Reading a minibinder's interface with a DUF1878 protein

The surface this binder covers, on a DUF1878 domain-containing protein from Paenibacillus, runs along the target's first helix, across a loop bearing a tyrosine, and onto neighbouring helices and another loop. Much of it is hydrophobic, with charged and polar residues scattered among the oily ones.

The target sequence is MIQLLKYQIKLMKMFIDGDTYPYFMYLLDHDIHEEQSSIINDILIIFNHRMKSDLREYINENSEMINKLTSKLKHFNISEESLFSENPPTFNEFKEYTDQIMPEHVNAKYLLISLERQSMFKDLSTFLLTDAEDHLSTN

The starting design, a three-helix minibinder of 89 residues, is MTPKQREKMEQILQVAQQMVRDLEQEIASGNDSPLIARLLELARQMAEKTQRFIDEASAGDDDAAARAFVQFMTRLAEAERTVEELARS

In silico complex, binder last:
């Protein structure tokens, strides 16, 4: 019975492969904890709404999620004023947040590439990757 | 959601559902320890979150789909730790 349960867990992990689910595999391979991935996911949601220019409407309709996220952010040096601004997000802002939330070896650019390859937050991940290249070109 | 992404997640769903059936059978045969009961709860939650991911991703709701996967991943990690604890008992 224990060997069967171990096999079933291994099978579920095997179906999360780098060709089909590169982002989810990245999370599993780097031992990203639920809290870390949940906070990054919530930040991606906020960024997506900043990019679409409907963040205020989203906040008004999702106050419970916003309050939970705000509470979690107290453990990090992340400005609520910056995160909830109406300005389009930037790669440097994303990198600042991921550097604080994720383990040291997690690279913000590779994280976005894995999201884009998986077609999760695709418009946002493409936008931030384009911003990363433009920022490097000007600096 | 690509057809291949759907196929892989449906395979995960099938494994989680089989895990539920196997644990239900173990309890029915008289092996109903607290760890087995916990694993059954985790397997049911994994199946539920996987199904929710499939539904939300198919509807194009990336926000909801991503939340469902994070919840699935949490339950998977807890199930792995619980199986390890069961192996030591």
């Amino acid at each position: 019975m224990i060997q069967l349960l171990k096999y079933q867990i291994k099978l579920m992990k095997m179906f999360i492969d780098g060709d089909t689910y590169p982002y989810f595999m990245y999370l599993l391979d780097h031992d990203i904890h639920e809290e870390q991935s949940s906070i990054i996911n919530d930040i991606l949601i906020i960024f997506n709404h900043r990019m679409k220019s409907d963040l205020r409407e989203y906040i008004n309709e999702n106050s419970e999620m916003i309050n939970k996220l705000t509470s979690k952010l107290k453990h990090f040096n992340i400005s609520e004023e910056s995160l909830f601004s109406e300005n389009p997000p930037t790669f440097n802002e994303f990198k600042e947040y991921t550097d604080q939330i994720m383990p040291e070896h997690v690279n913000a650019k590779y994280l976005l590439i894995s999201l884009e390859r998986q077609s999760m937050f695709k418009d946002l991940s493409t936008f931030l990757l384009t911003d990363a290249e433009d920022h490097l070109s000007t600096n | 959601m690509t057809p291949k992404q759907r196929e892989k997640m449906e395979q995960i769903l099938q494994v989680a559902q089989q895990m539920v059936r196997d644990l239900e059978q173990e309890i029915a045969s008289g092996n109903d320890s607290p760890l087995i009961a916990r694993l059954l709860e985790l397997a049911r939650q994994m199946a539920e979150k996987t199904q929710r991911f499939i539904d939300e991703a198919s509807a194009g709701d990336d926000d909801a789909a991503a939340r469902a996967f994070v919840q699935f991943m949490t339950r998977l990690a807890e199930a792995e730790r619980t199986v390890e604890e069961l192996a030591r008992s």

All structures and binding effects here are model predictions, so experiments might show something different. Each candidate is built on the current lead, the best design so far, and compared with it.

If you make I12Y, M46A and R67A in the starting binder, predicted binding goes down. The new tyrosine meets the same target residues as the isoleucine: Met12, Phe15 and Ile16. The alanines, however, give up packing on the target's Met12 and a salt bridge to its Asp42. Either loss could matter, as could the tyrosine's bulk. The starting design remains the current lead.

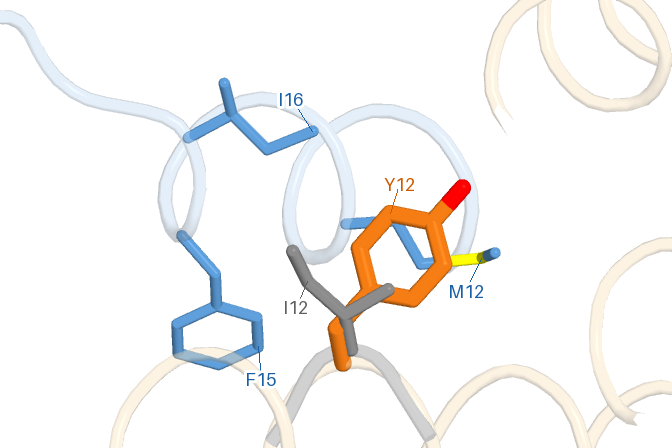
I12Y is shown with the old side chain in gray, the new one in orange, and target residues Met12, Phe15 and Ile16 in blue. These views use one predicted model apiece and draw its polar contacts as dashes; only those that persist from model to model count as bonds in the text.

In silico, R6V, N31I and A87M should lower affinity sharply. Binder Met87 reaches the target's Lys6 as well as Ile2, while the other two positions have little or no contact before or after. Elsewhere, binder Asp62 loses its hydrogen bond to the backbone of target Phe121. The contacts don't clearly explain so large a drop.

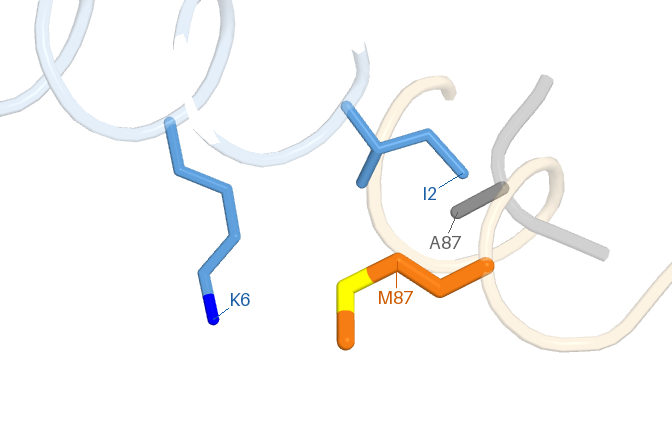
A87M is shown beside target residues Ile2 and Lys6.

Against the current lead, the candidate with F53Y, A65G and R75V likely ties on predicted binding. Tyrosine keeps an aromatic ring against the target's Tyr21 and Phe24, which may be why it is tolerated. Binder positions 65 and 75 have no lasting contact with the target in either version. Ties are not carried forward.

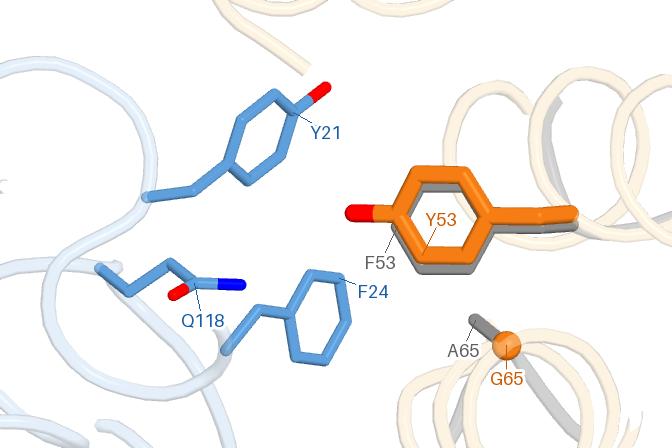
F53Y and A65G appear with target residues Tyr21, Phe24 and Gln118.

Benchmarked against the current lead, the M9F, F69L and A87D variant ranks far lower for predicted binding. Binder Asp87 gains a salt bridge to target Lys6, and Leu69 trades the target's Ile16 for Tyr21. Binder Phe9 rests on that tyrosine as methionine did, but nearby Gln5 loses its hydrogen bonds to target Thr20 and Tyr21, suggesting a disturbed fit at the loop.

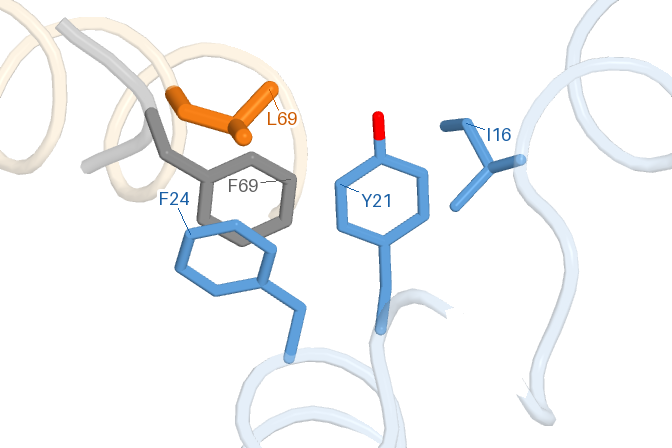
F69L is shown among target residues Ile16, Tyr21 and Phe24.

If you make M9A alone, predicted binding goes up. Methionine lay against the target's Tyr21, whereas alanine only grazes it. Meanwhile, on the binder's third helix, Met73 gains target Ile16 and Phe24, and Leu76 gains target Met12. Removing bulk from the first helix may let the rest settle more snugly. This candidate becomes the current lead.

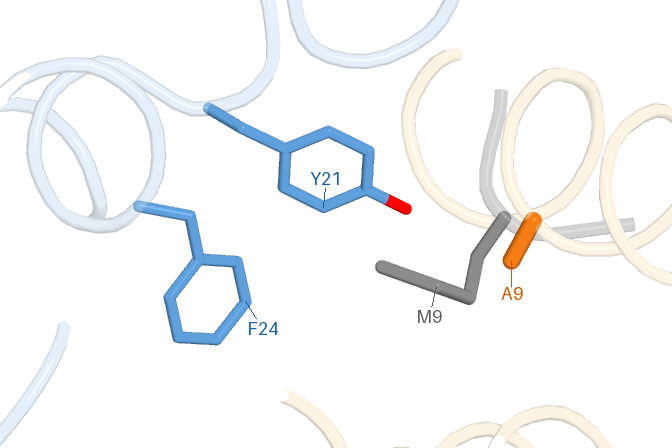
M9A is shown near target residues Tyr21 and Phe24.

In silico, A16Y, A66D and R67H should greatly lower affinity. The binder can no longer be placed reliably, so only the old contacts offer clues. Binder Ala16 sat near target Met12, Ala66 near target Phe24, Asn41 and Met120, and Arg67 bonded to target Ser38 and Asp42. Crowding, a charge in oily surroundings and a lost salt bridge are all plausible causes.

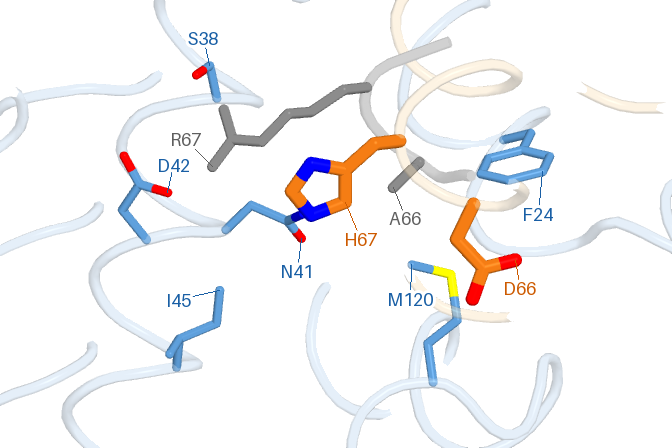
R67H and A66D appear with target residues including Phe24, Ser38, Asn41 and Asp42.

Against the current lead, the combination of K4I, L23Q and A66V likely wins on predicted binding. Binder Val66 nestles against the target's Phe24, Asn41 and Met120, which alanine hardly reached. Binder Ile4 keeps the contact with target Thr20, while Gln23 largely lets go of target Leu5. Filling the space at position 66 is an appealing explanation, though it isn't isolated. All three substitutions carry forward.

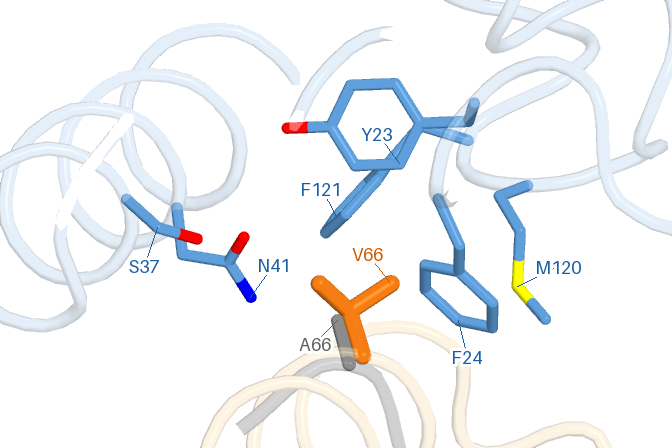
A66V is shown with target residues including Phe24, Asn41 and Met120.

Benchmarked against this new lead, the I36M variant ranks about equally for predicted binding. Isoleucine, on the binder's second helix, leans on the target's Met1, and methionine only brushes it. That contact at the tip of the target chain appears to count for little.

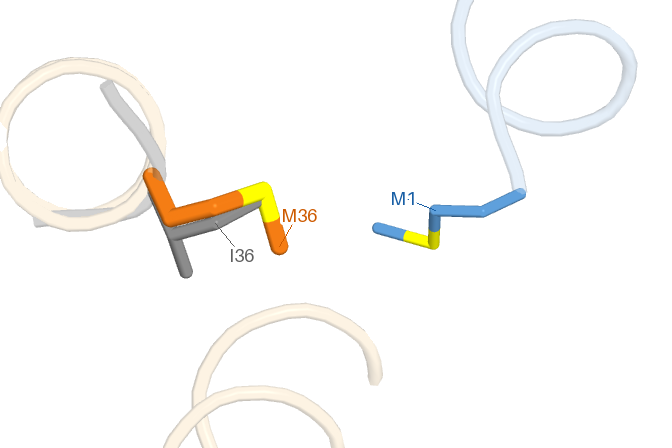
I36M is shown beside the target's Met1.

If you make K8E, I12S and A87E, predicted binding falls steeply. Binder Lys8 formed a salt bridge with target Asp17, and glutamate puts a like charge there instead. Binder Ser12, small and polar, keeps target Phe15 but loses Met12. Both changes look unfavorable, and a new salt bridge from binder Glu87 to target Lys6 does not rescue the candidate.

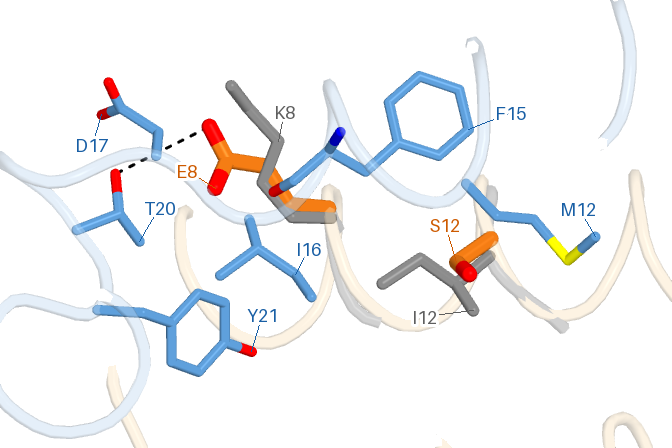
K8E and I12S appear with target residues including Met12, Phe15, Asp17 and Thr20.

In silico, F69V alone should lower affinity a great deal. The binder's phenylalanine spans the target's Ile16 and Phe24, while valine reaches only Phe24. Contacts from binder Lys8 and Ala9 to target Tyr21 vanish too, so the large ring probably helps seat the surrounding interface.

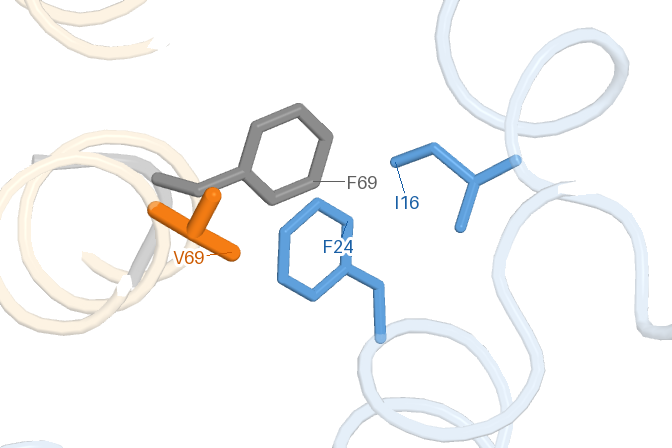
F69V is shown with target residues Ile16 and Phe24.

Against the current lead, the candidate with Q5W, K8V and L86W is predicted to tie on binding. Binder Trp5 gives up a hydrogen bond to the backbone of target Thr20, and Val8 keeps its packing but drops the salt bridge to target Asp17. Binder Trp86 spreads from the target's Ile2 onto Met1 and Leu5, perhaps offsetting those losses. The lead is unchanged.

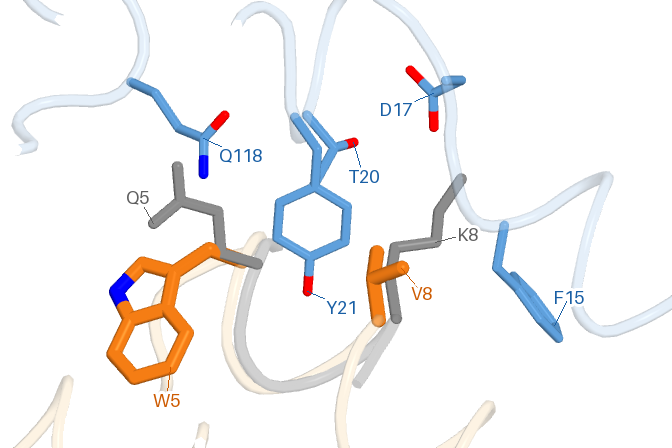
K8V and Q5W appear with target residues including Phe15, Asp17, Thr20 and Tyr21.

Benchmarked against the current lead, the Q23L, D63G and V66I variant ranks higher for predicted binding. Binder Ile66 keeps valine's partners and adds the target's Tyr23 and Phe121, while the restored Leu23 again covers target Leu5. Binder Gly63 loses target Ile45 but retains a backbone hydrogen bond to Asn41. Fuller hydrophobic packing probably helps, though the credit can't be divided. This becomes the current lead.

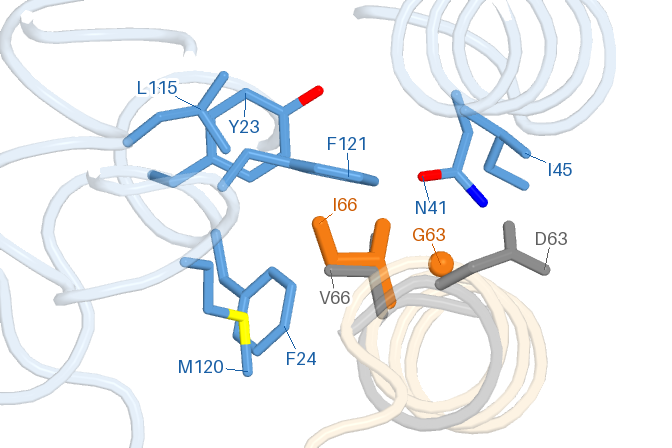
V66I and D63G appear with target residues including Tyr23, Phe24, Asn41, Ile45 and Phe121.

If you make A9W, A16W and F69L, predicted binding drops a long way. Binder Trp9 touches the target's Phe15, Ile16 and Tyr21, and Trp16 touches its Leu5, Ile9 and Met12. Yet binder Leu69 loses target Ile16, and binder Ile4 and Gln5 come away from target Thr20. Large rings may make contacts of their own while displacing their neighbours.

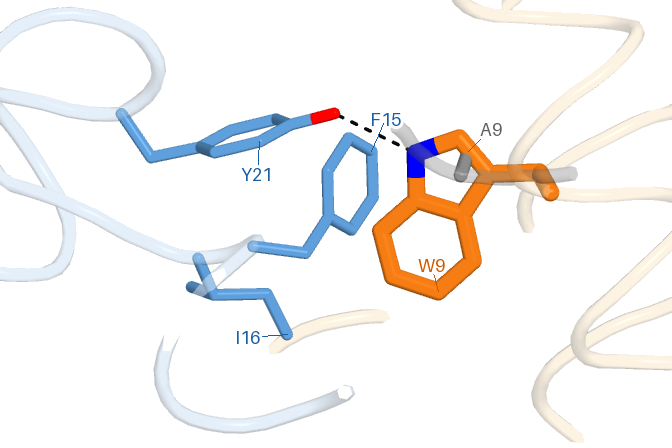
A9W is shown with target residues Phe15, Ile16 and Tyr21.

In silico, I4E, A16L and A87E should leave affinity about where it is. Binder Glu4 hydrogen-bonds to target Thr20 but sits near the like charge of Asp17. Binder Leu16 takes up packing on target Met12 as binder Met46 loses it, and Glu87 pairs with target Lys6. Gains and costs may cancel, and the lead stands.

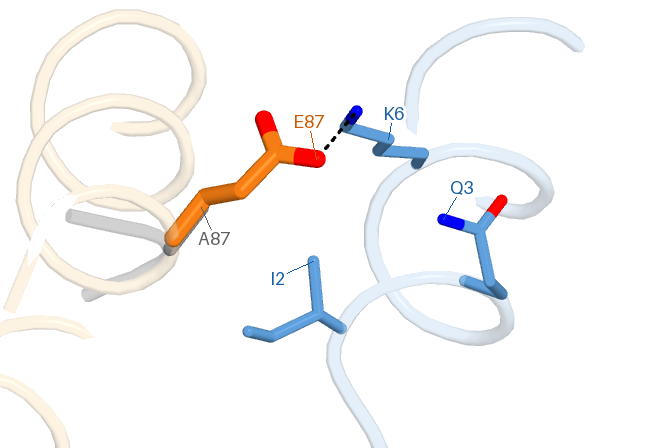
A87E is shown beside target residues Ile2, Gln3 and Lys6.

Against the current lead, M73H likely ties on predicted binding. The binder's methionine touches the target's Ile16, Phe24 and Leu28, while histidine keeps only Leu28. The loss may be cheap because binder Phe69 also covers Ile16 and Phe24. Methionine stays.

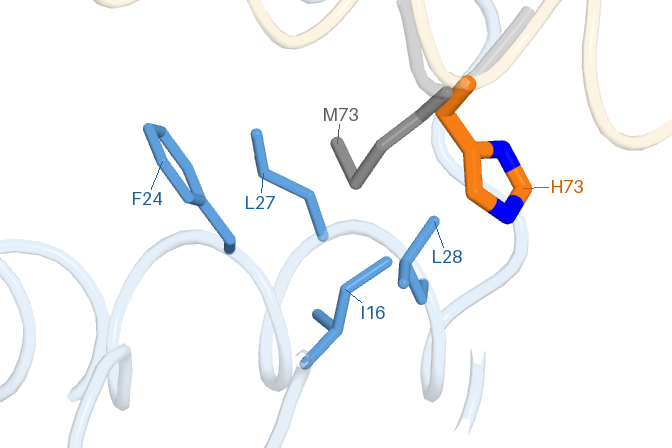
M73H is shown among target residues Ile16, Phe24, Leu27 and Leu28.

Benchmarked against the current lead, the A9F, I12E and M19Q variant ranks far lower for predicted binding. Binder Phe9 puts bulk back beside target Tyr21. Binder Glu12 loses target Phe15 and sets a charge against the oily Met12, while binder Gln19 shifts from target Leu5 to Leu4. Any of these could unsettle the binder's first helix.

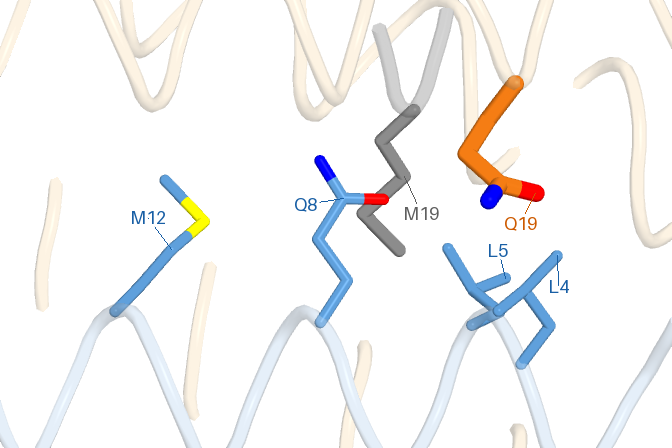
M19Q is shown with target residues Leu4, Leu5, Gln8 and Met12.

If you make V15Y, E26M and M46Y, predicted binding goes down. Binder Tyr15 trades target Gln8 for Phe15, and Met26 adds target Leu5. Both tyrosines touch the target's Met12, as their predecessors did, but binder Phe72 no longer does, which hints at crowding around that methionine.

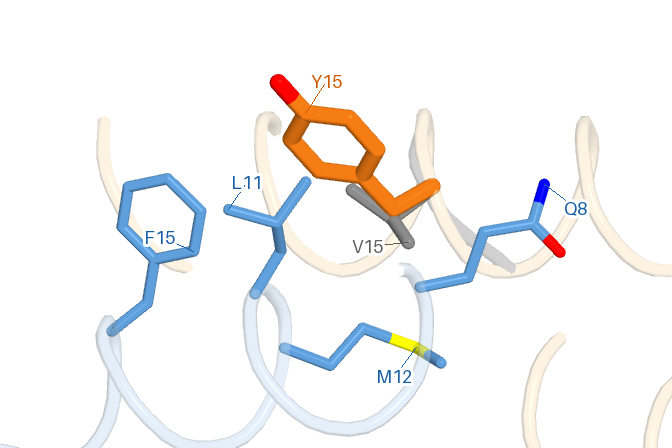
V15Y is shown with target residues Gln8, Leu11, Met12 and Phe15.

In silico, E26Q should not appreciably alter affinity. Glutamine lies against the target's Met1 just as glutamate does, suggesting that this contact has little need of a charge. The current lead is kept.

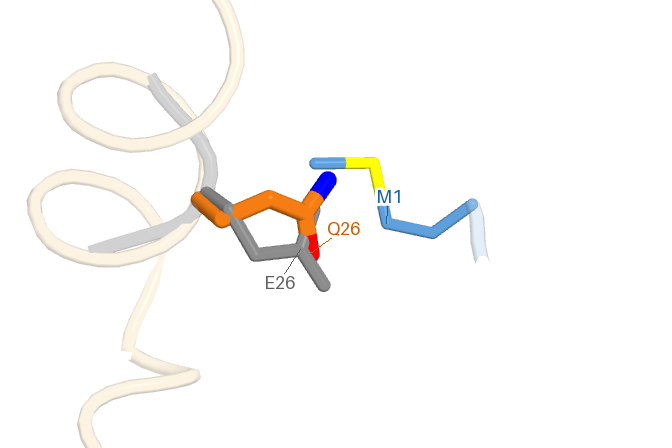
E26Q is shown beside the target's Met1.

The best design overall is the candidate that introduced Q23L, D63G and V66I. It differs from the start by K4I, M9A, D63G and A66I, ranks far above it for predicted binding, and has a confidently modelled interface.

Its sequence is MTPIQREKAEQILQVAQQMVRDLEQEIASGNDSPLIARLLELARQMAEKTQRFIDEASAGDDGAAIRAFVQFMTRLAEAERTVEELARS

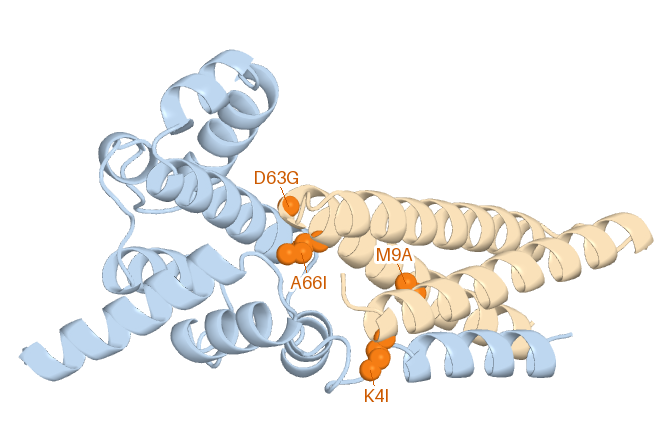
The whole final complex is shown with the target in pale blue, the binder in pale orange, and side chains that differ from the start as orange spheres.

For this target, the predictions favor hydrophobic side chains sized to their surroundings. The clearest evidence comes from single substitutions: keep a large ring at binder position 69, spanning target Ile16 and Phe24, and a small residue at position 9, beside target Tyr21. Combined substitutions point to a branched hydrophobic residue at position 66, with isoleucine reaching the target's Tyr23, Phe24, Met120 and Phe121. They also support keeping binder Ile12, Val15 and Met46 around target Met12, and binder Arg67 paired with target Asp42.

The predictions argue against shrinking binder Phe69 and, less directly, against large rings at positions 9 and 16, polar residues at 12, and negative charge at 8 or 66. Binder positions 26, 36 and 73 tolerate the substitutions tried, and a salt bridge from position 87 never accompanies a gain. Overall, the predictions favor filling open space while preserving the fit against the target's loop at Thr20 and Tyr21.